Designing an antibody Fv against a Sphingomonadales monooxygenase

The target is antibiotic biosynthesis monooxygenase from Sphingomonadales.

Target sequence: MLIVAGRIETARELVDELFTELRAGIEDSLREDGCRFYSFGMEDRDLGHILTLQIWRDEAALAAHLARPELGAIVGKWQDRFVVHTRLYDAANERMVGEWRDPAHERLIRESRP

Starting Fv, with heavy chain (HC) and light chain (LC) each numbered sequentially: VH: QVQLKQSDAELVKPGASVKISCKASGYTSSENGTHWVKQKPEQGLDWIGYIIALFGYTKYNEKFKDKVTLTADKSSSTASMHLNSLTSEDSAVYFCKRKHDWNYYWGQGTTLTVSS VL: DILMTQSHKFMSTSVGDRVSITCKASQDIRLLLAWYQQKPGRSPKVLIYSGDSRATGVPDRFTGSGSGTDFTLTISNVQSEDLTDYFCQQSHDLPLTFGVGTKLELK

In silico complex, binder last:
Amino acid sequence: MLIVAGRIETARELVDELFTELRAGIEDSLREDGCRFYSFGMEDRDLGHILTLQIWRDEAALAAHLARPELGAIVGKWQDRFVVHTRLYDAANERMVGEWRDPAHERLIRESRP
Amino acid sequence: QVQLKQSDAELVKPGASVKISCKASGYTSSENGTHWVKQKPEQGLDWIGYIIALFGYTKYNEKFKDKVTLTADKSSSTASMHLNSLTSEDSAVYFCKRKHDWNYYWGQGTTLTVSS
Amino acid sequence: DILMTQSHKFMSTSVGDRVSITCKASQDIRLLLAWYQQKPGRSPKVLIYSGDSRATGVPDRFTGSGSGTDFTLTISNVQSEDLTDYFCQQSHDLPLTFGVGTKLELK
Repeated sequence: MLIVAGRIETARELVDELFTELRAGIEDSLREDGCRFYSFGMEDRDLGHILTLQIWRDEAALAAHLARPELGAIVGKWQDRFVVHTRLYDAANERMVGEWRDPAHERLIRESRP
Repeated sequence: QVQLKQSDAELVKPGASVKISCKASGYTSSENGTHWVKQKPEQGLDWIGYIIALFGYTKYNEKFKDKVTLTADKSSSTASMHLNSLTSEDSAVYFCKRKHDWNYYWGQGTTLTVSS
Repeated sequence: DILMTQSHKFMSTSVGDRVSITCKASQDIRLLLAWYQQKPGRSPKVLIYSGDSRATGVPDRFTGSGSGTDFTLTISNVQSEDLTDYFCQQSHDLPLTFGVGTKLELK
């Protein structure tokens, strides 16, 4: 499991245009084999900040996504107009928030409540 | 610190081909393109094209599309420009250029001399 | 192609003076203009991006202004190391295009 997360920065005057273009590709990306989650969110319109979160099954799925010409075209158009701060993470052991890997954490949390 | 190091000056004969390389160090992110620019003495700068290694995406100035092929190797953080069928008009200094954050970094330039 | 015009090839100034270098685009390029400094035999160095934003490490005596078609690089308190070439570049449309440059010389 791979997670892509980060921030995209552009000028305030350009942020709505960029956001519209990025969101236009969400539905097609969600249909790709191995795409688990794919989204862009407006973080701060006045600062020109957009967040992305993506979840991919494996490196092959992400590599196939990155090879799509539509992505290269968007990045090519915007490369002198934005800065991208994204990172790739390996992830394992998906579970509900609050379901600890170590049962001792559950015990400690229950014992610390009044 | 981002640095771009280009390959050494070349002296070649008309009709030959040449490869000019540009290696990035200090930061290896591949989502920004490597641009190539031609500068002749006492003339303006000509934009040749770019390659975005992460996406395998290229764009060329129409004026250079039959002269130039751009490639990139993500594992070595190296972009390359191949020039074919060289003539004296190709003699120039060639630069690579990359953006990182809101800064633009240029290689030191590679002088190409095409002489019989 | 978008033509970038710098009306003065040469400008004379003195150390300590204020000088303004102009660049005009043949069509609206919004804020998508950069200013570069280039010393002889050296690669260009970015001073201003996005019309008015100073690149990291560039002294505050360099200021960019303008939008649309008319842009200005202003150098206040000119230093001896500033007596070199300056050119603009638009990034609105491909092909990317450059001004031919303005050489700042000692009066």

Every structure and outcome here reflects how a prediction model sees the interface, and none comes from a laboratory measurement.

Design 1. The swaps HC D101K and LC H92E increase predicted affinity over the starting design. In CDR-H3, HC D101 only grazes target V83 and H85, whereas lysine packs against V83, plausibly through its long hydrocarbon stem. In CDR-L3, LC E92 keeps histidine's backbone hydrogen bond to target R81, and its negative charge may suit that arginine. Either swap could be responsible, and both enter the working design.

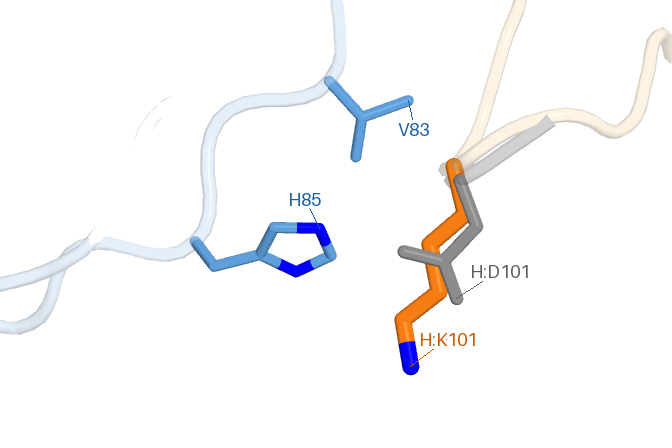
HC D101K is shown near target V83 and H85, with the old side chain gray, the new one orange and target residues blue. The close-ups each come from a single predicted structure, whose polar contacts are dashed; only those that persist from model to model count as bonds in the text.

Design 2. With HC Y104R and LC L94Q, predicted affinity increases over the working design. HC Y104 merely brushes target D80, while arginine hydrogen-bonds to its backbone. LC L94 has no stable partner, while glutamine bonds to the backbone of target G76. Satisfying exposed backbone groups may explain the gain, and both swaps carry forward.

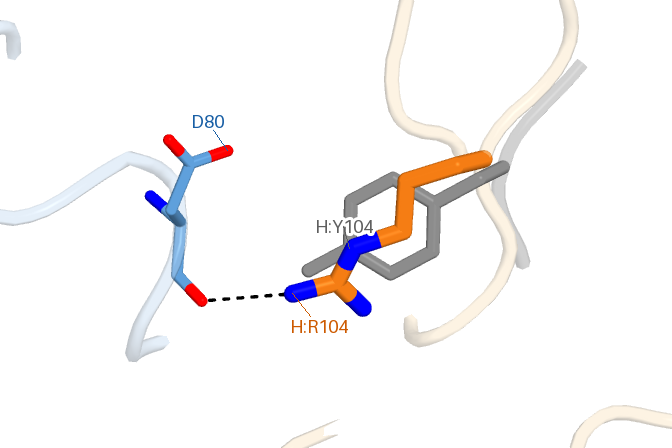
HC Y104R appears beside target D80.

Design 3. Pairing HC F55L with LC D93G increases predicted affinity. In CDR-H2, leucine keeps phenylalanine's hydrophobic contacts with target L66, L71 and V75 but leaves G72. LC position 93 skims target R81 either way, and HC E31 settles against target V84. These small shifts do not clearly explain the gain. Both swaps join the working design.

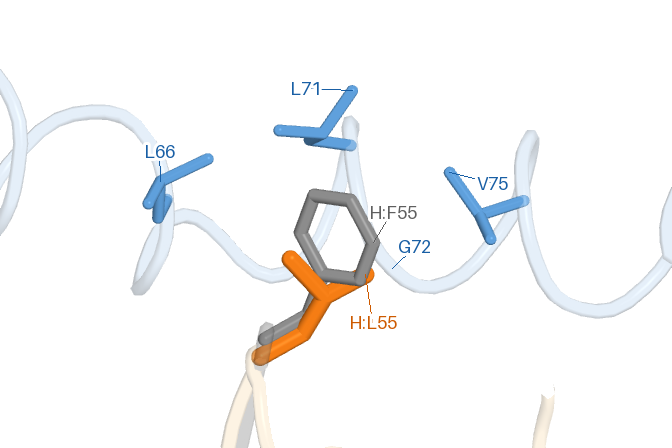
HC F55L is drawn with target L66, L71, G72 and V75.

Design 4. HC Y50L and HC R104H leave predicted affinity about the same. In CDR-H2, leucine retains tyrosine's packing against target G76 and adds Q79, while histidine gives up arginine's bond to the target D80 backbone. HC H35 also moves its hydrogen bond from target Q79 to D80. Gains and losses may cancel, and the working design stays as it is.

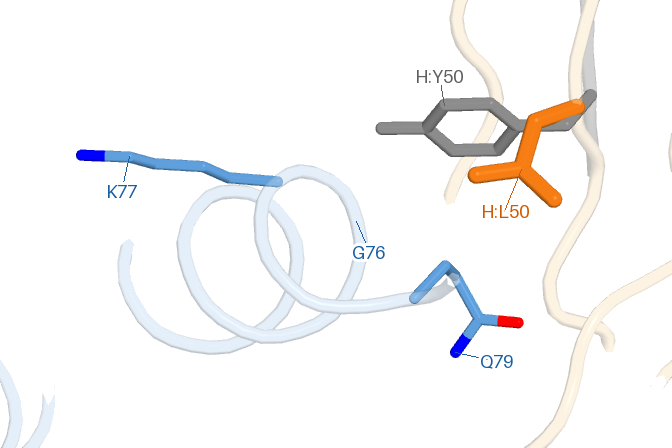
Target G76, K77 and Q79 are shown with HC Y50L.

Design 5. Predicted affinity decreases with HC R104N and LC R30H. In CDR-L1, LC R30 lies against target L14 and forms a salt bridge with E17, despite sitting near the positive R81. The shorter, mostly neutral histidine holds neither contact. HC N104 loses the bond to target D80, but design 4 tolerates that loss, so the LC swap is the likelier cause. Neither is kept.

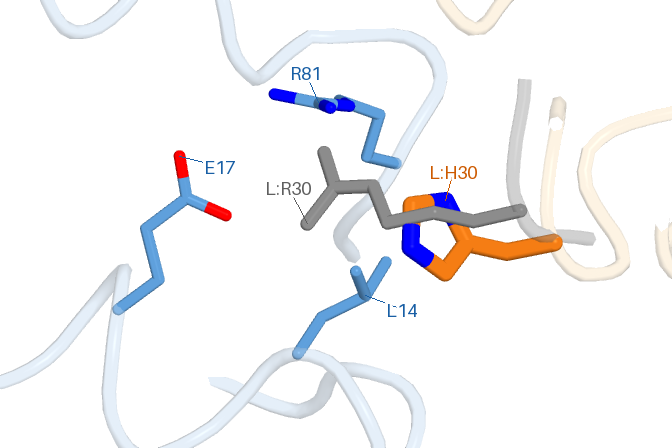
LC R30H is shown with target L14, E17 and R81.

Design 6. HC G33R together with HC K99Y decreases predicted affinity sharply. In the working design, the backbone of HC G33 in CDR-H1 bonds to target Q79, and HC K99 in CDR-H3 bonds to the backbones of target Q79 and F82. The variant cannot be placed reliably, so its contacts are unknown. Added bulk may crowd this spot. Both swaps are dropped.

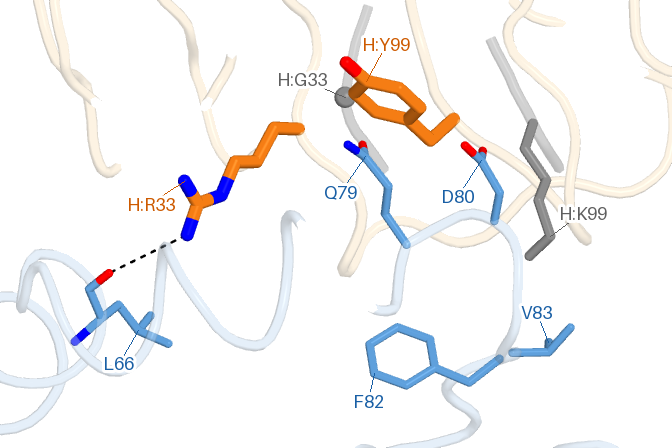
HC K99Y and HC G33R appear with target L66, Q79, D80, F82 and V83.

Design 7. HC W102M and LC Q89Y bring a large decrease in predicted affinity. The broad rings of HC W102 in CDR-H3 cover target E9, R81, F82 and V83, whereas slender methionine hardly reaches V83. LC position 89 only grazes target D80 before and after, which points toward lost tryptophan packing as the main cost. The working design stands.

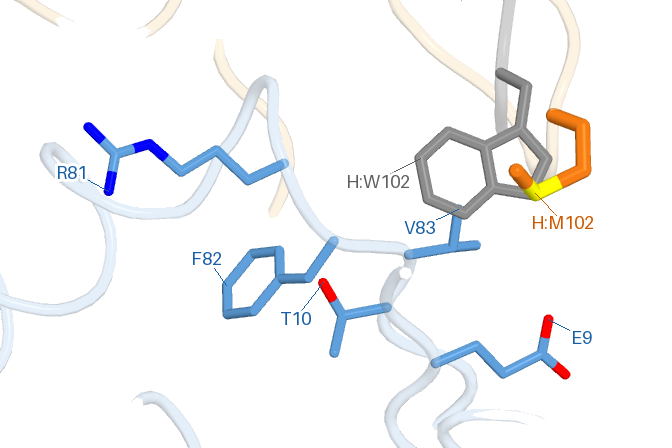
HC W102M is drawn with target E9, T10, R81, F82 and V83.

Design 8. With LC R30P and LC L32Y, predicted affinity decreases. Tyrosine keeps leucine's contact with target R81 and adds L14, but proline loses arginine's hold on target L14 and E17. LC Q94 also loses its bond to target G76. As in design 5, the missing salt bridge is a plausible cause, and proline may also constrain the loop. Neither swap is retained.

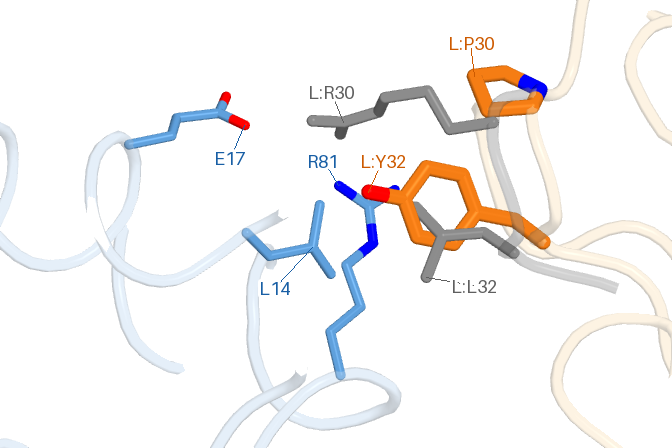
LC L32Y and LC R30P are shown with target L14, E17 and R81.

Design 9. Combining HC Y57K with LC R30F decreases predicted affinity steeply. HC Y57 in CDR-H2 normally rests on target P69, G72 and A73, small residues that leave room for a flat ring, while LC R30 pairs with target E17. The swaps remove both the ring and the arginine's charge, but the predicted arrangement is too uncertain to reveal new contacts. Both are discarded.

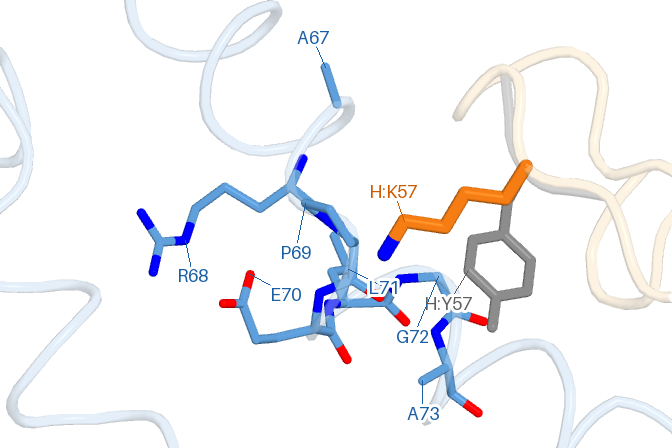
HC Y57K, with the variant laid onto the working design's pose, is shown beside target A67 through A73.

Design 10. HC Y50S and HC K101Y decrease predicted affinity. Serine trades tyrosine's packing on target G76 for a hydrogen bond to Q79, while HC L55 loses target L71 and HC Y57 loses target A73. HC Y101 keeps lysine's contact with target V83 and adds H85. The new contacts may not repay the loss of bulk against the target helix. The working design is unchanged.

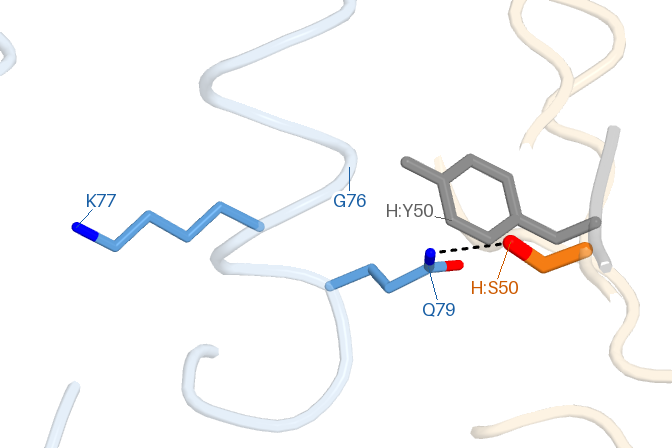
HC Y50S appears with target G76, K77 and Q79.

Design 11. Predicted affinity decreases greatly with HC I52D and HC K99H. Aspartate replaces isoleucine's packing on target V75 with a faint contact, putting charge beside a nonpolar side chain. Histidine bonds to target D80 but loses lysine's bonds to the Q79 and F82 backbones, and HC G33 releases target Q79 too. Either swap could be costly, and neither carries forward.

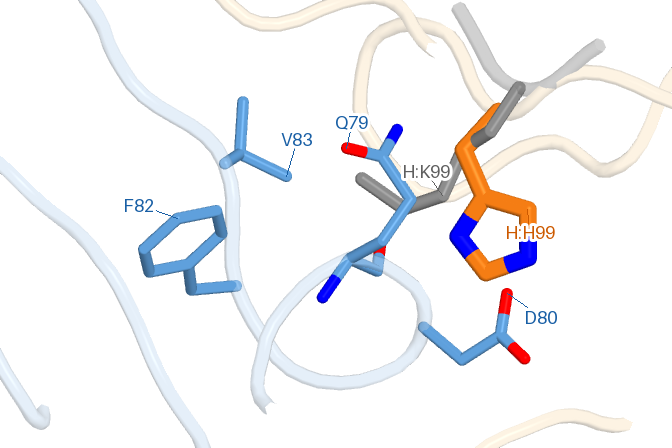
Target Q79, D80, F82 and V83 are drawn with HC K99H.

Design 12. HC L55Q plus HC W102I produces a large decrease in predicted affinity. Glutamine exchanges leucine's packing on target L66, L71 and V75 for a bond to the L66 backbone and contacts with A67, R68 and G72. Isoleucine, like methionine in design 7, reduces tryptophan's wide footprint to a brush with target V83. Lost hydrophobic packing probably matters, and both swaps are set aside.

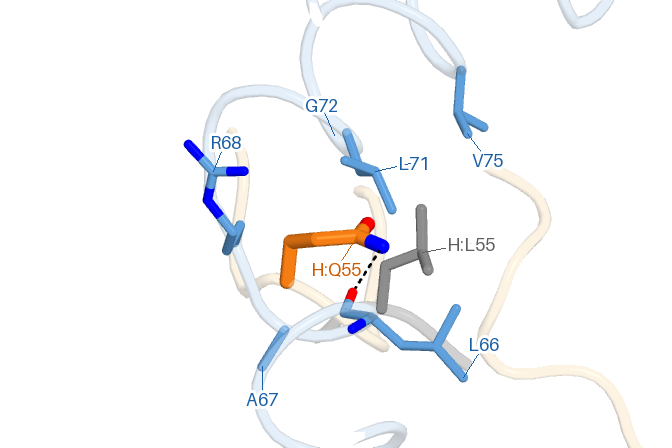
HC L55Q is shown with target L66, A67, R68, L71, G72 and V75.

Design 13. With HC K99D and LC Q94N, predicted affinity decreases sharply. Aspartate cannot donate lysine's hydrogen bonds to the target Q79 and F82 backbones, and it places a negative charge near target D80. Asparagine, one carbon shorter than glutamine, no longer reaches target G76. Repulsion and lost bonds likely combine, and the working design keeps its residues.

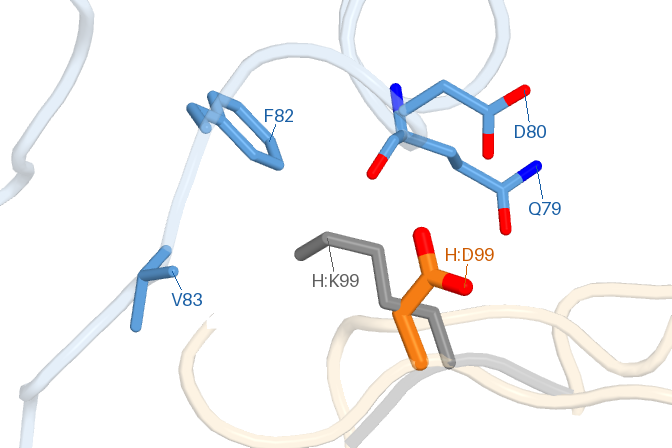
HC K99D appears alongside target Q79, D80, F82 and V83.

Design 14. The pair HC Y50S and LC E92W decreases predicted affinity. Tryptophan preserves the backbone bond to target R81 and adds packing on L14 and R81, but removes a negative charge there. Serine again gives up target G76 for a bond to Q79, and HC G33 loses its own bond to Q79. The parallel with design 10 implicates serine without isolating it. Neither swap is adopted.

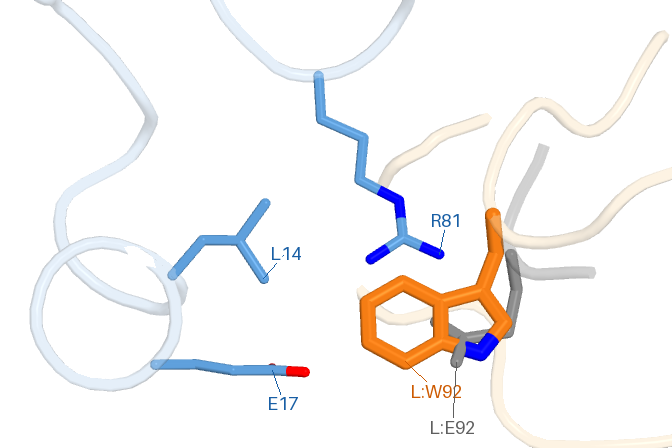
LC E92W is drawn with target L14, E17 and R81.

Design 15. After HC E31Y and HC R104N, predicted affinity is essentially unchanged. In CDR-H1, tyrosine keeps glutamate's contact with target V84, adds V75 and makes a backbone bond to Q79. Asparagine loses arginine's bond to target D80, while HC H35 and HC K99 lose theirs to target Q79. The exchange appears roughly even, so the working design remains in place.

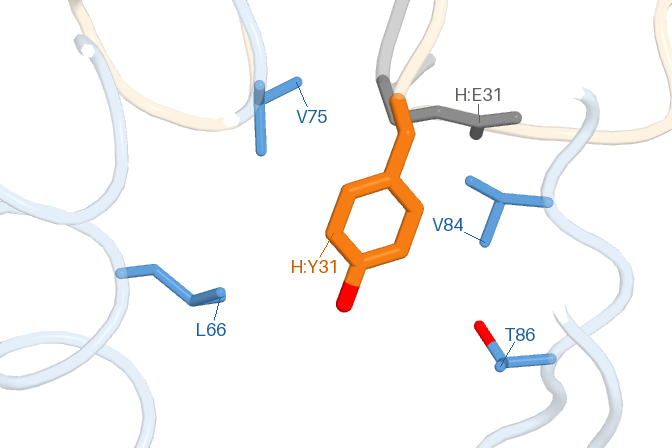
HC E31Y is shown with target L66, V75, V84 and T86.

Design 16. HC I52W and HC Y57S decrease predicted affinity by a wide margin. Tryptophan keeps isoleucine's contact with target V75 and adds Q79, but serine only skims G72 where tyrosine covers P69, G72 and A73. HC L54 also loses target L66. The missing ring, extra bulk at HC position 52, or both may unsettle CDR-H2. Both swaps are rejected.

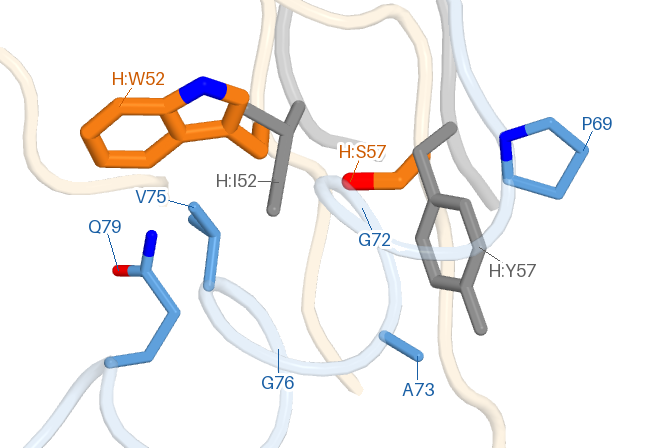
HC I52W and HC Y57S appear with target P69, G72, A73, V75, G76 and Q79.

The best overall is design 3, which carries HC F55L, D101K and Y104R with LC H92E, D93G and L94Q. Its predicted affinity is far above that of the starting design, and its interface is modelled with confidence.

Final sequence: VH: QVQLKQSDAELVKPGASVKISCKASGYTSSENGTHWVKQKPEQGLDWIGYIIALLGYTKYNEKFKDKVTLTADKSSSTASMHLNSLTSEDSAVYFCKRKHKWNRYWGQGTTLTVSS VL: DILMTQSHKFMSTSVGDRVSITCKASQDIRLLLAWYQQKPGRSPKVLIYSGDSRATGVPDRFTGSGSGTDFTLTISNVQSEDLTDYFCQQSEGQPLTFGVGTKLELK

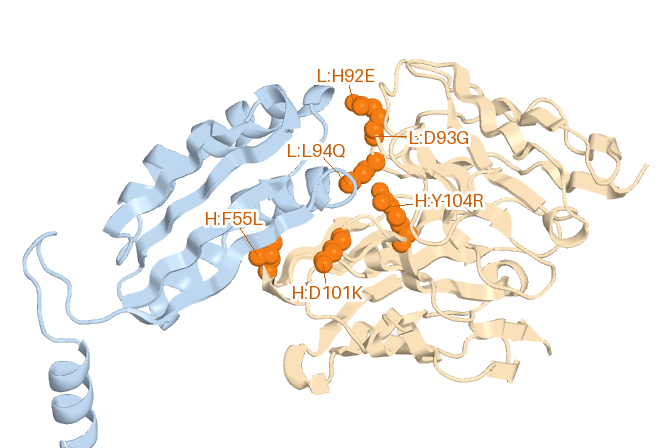
The whole final complex shows the target in pale blue and the binder in pale orange, with side chains that differ from the start as orange spheres.

The predictions favor a binder that grips target Q79 through V83 with a long, positive hydrogen-bond donor at HC 99 and a broad aromatic at HC 102. Along target L66 to G76, they favor nonpolar packing: tyrosine or leucine at HC 50, isoleucine at HC 52, leucine at HC 55 and a ring at HC 57. On the LC, they favor arginine at 30 to pair with target E17, and glutamine at 94 to reach the target G76 backbone. HC K101, LC E92 and LC G93 accompany gains, while HC 31 and HC 104 appear more tolerant of change.

Because the swaps come in pairs, each of these preferences is an inference. The predictions argue against replacing HC K99, HC W102 or LC R30, shrinking HC 50 or HC 57 to serine, enlarging HC G33, and putting polar groups against the target's L66, L71 and V75 patch. Here, an added contact often fails to make up for the packing or charge pairing lost alongside it.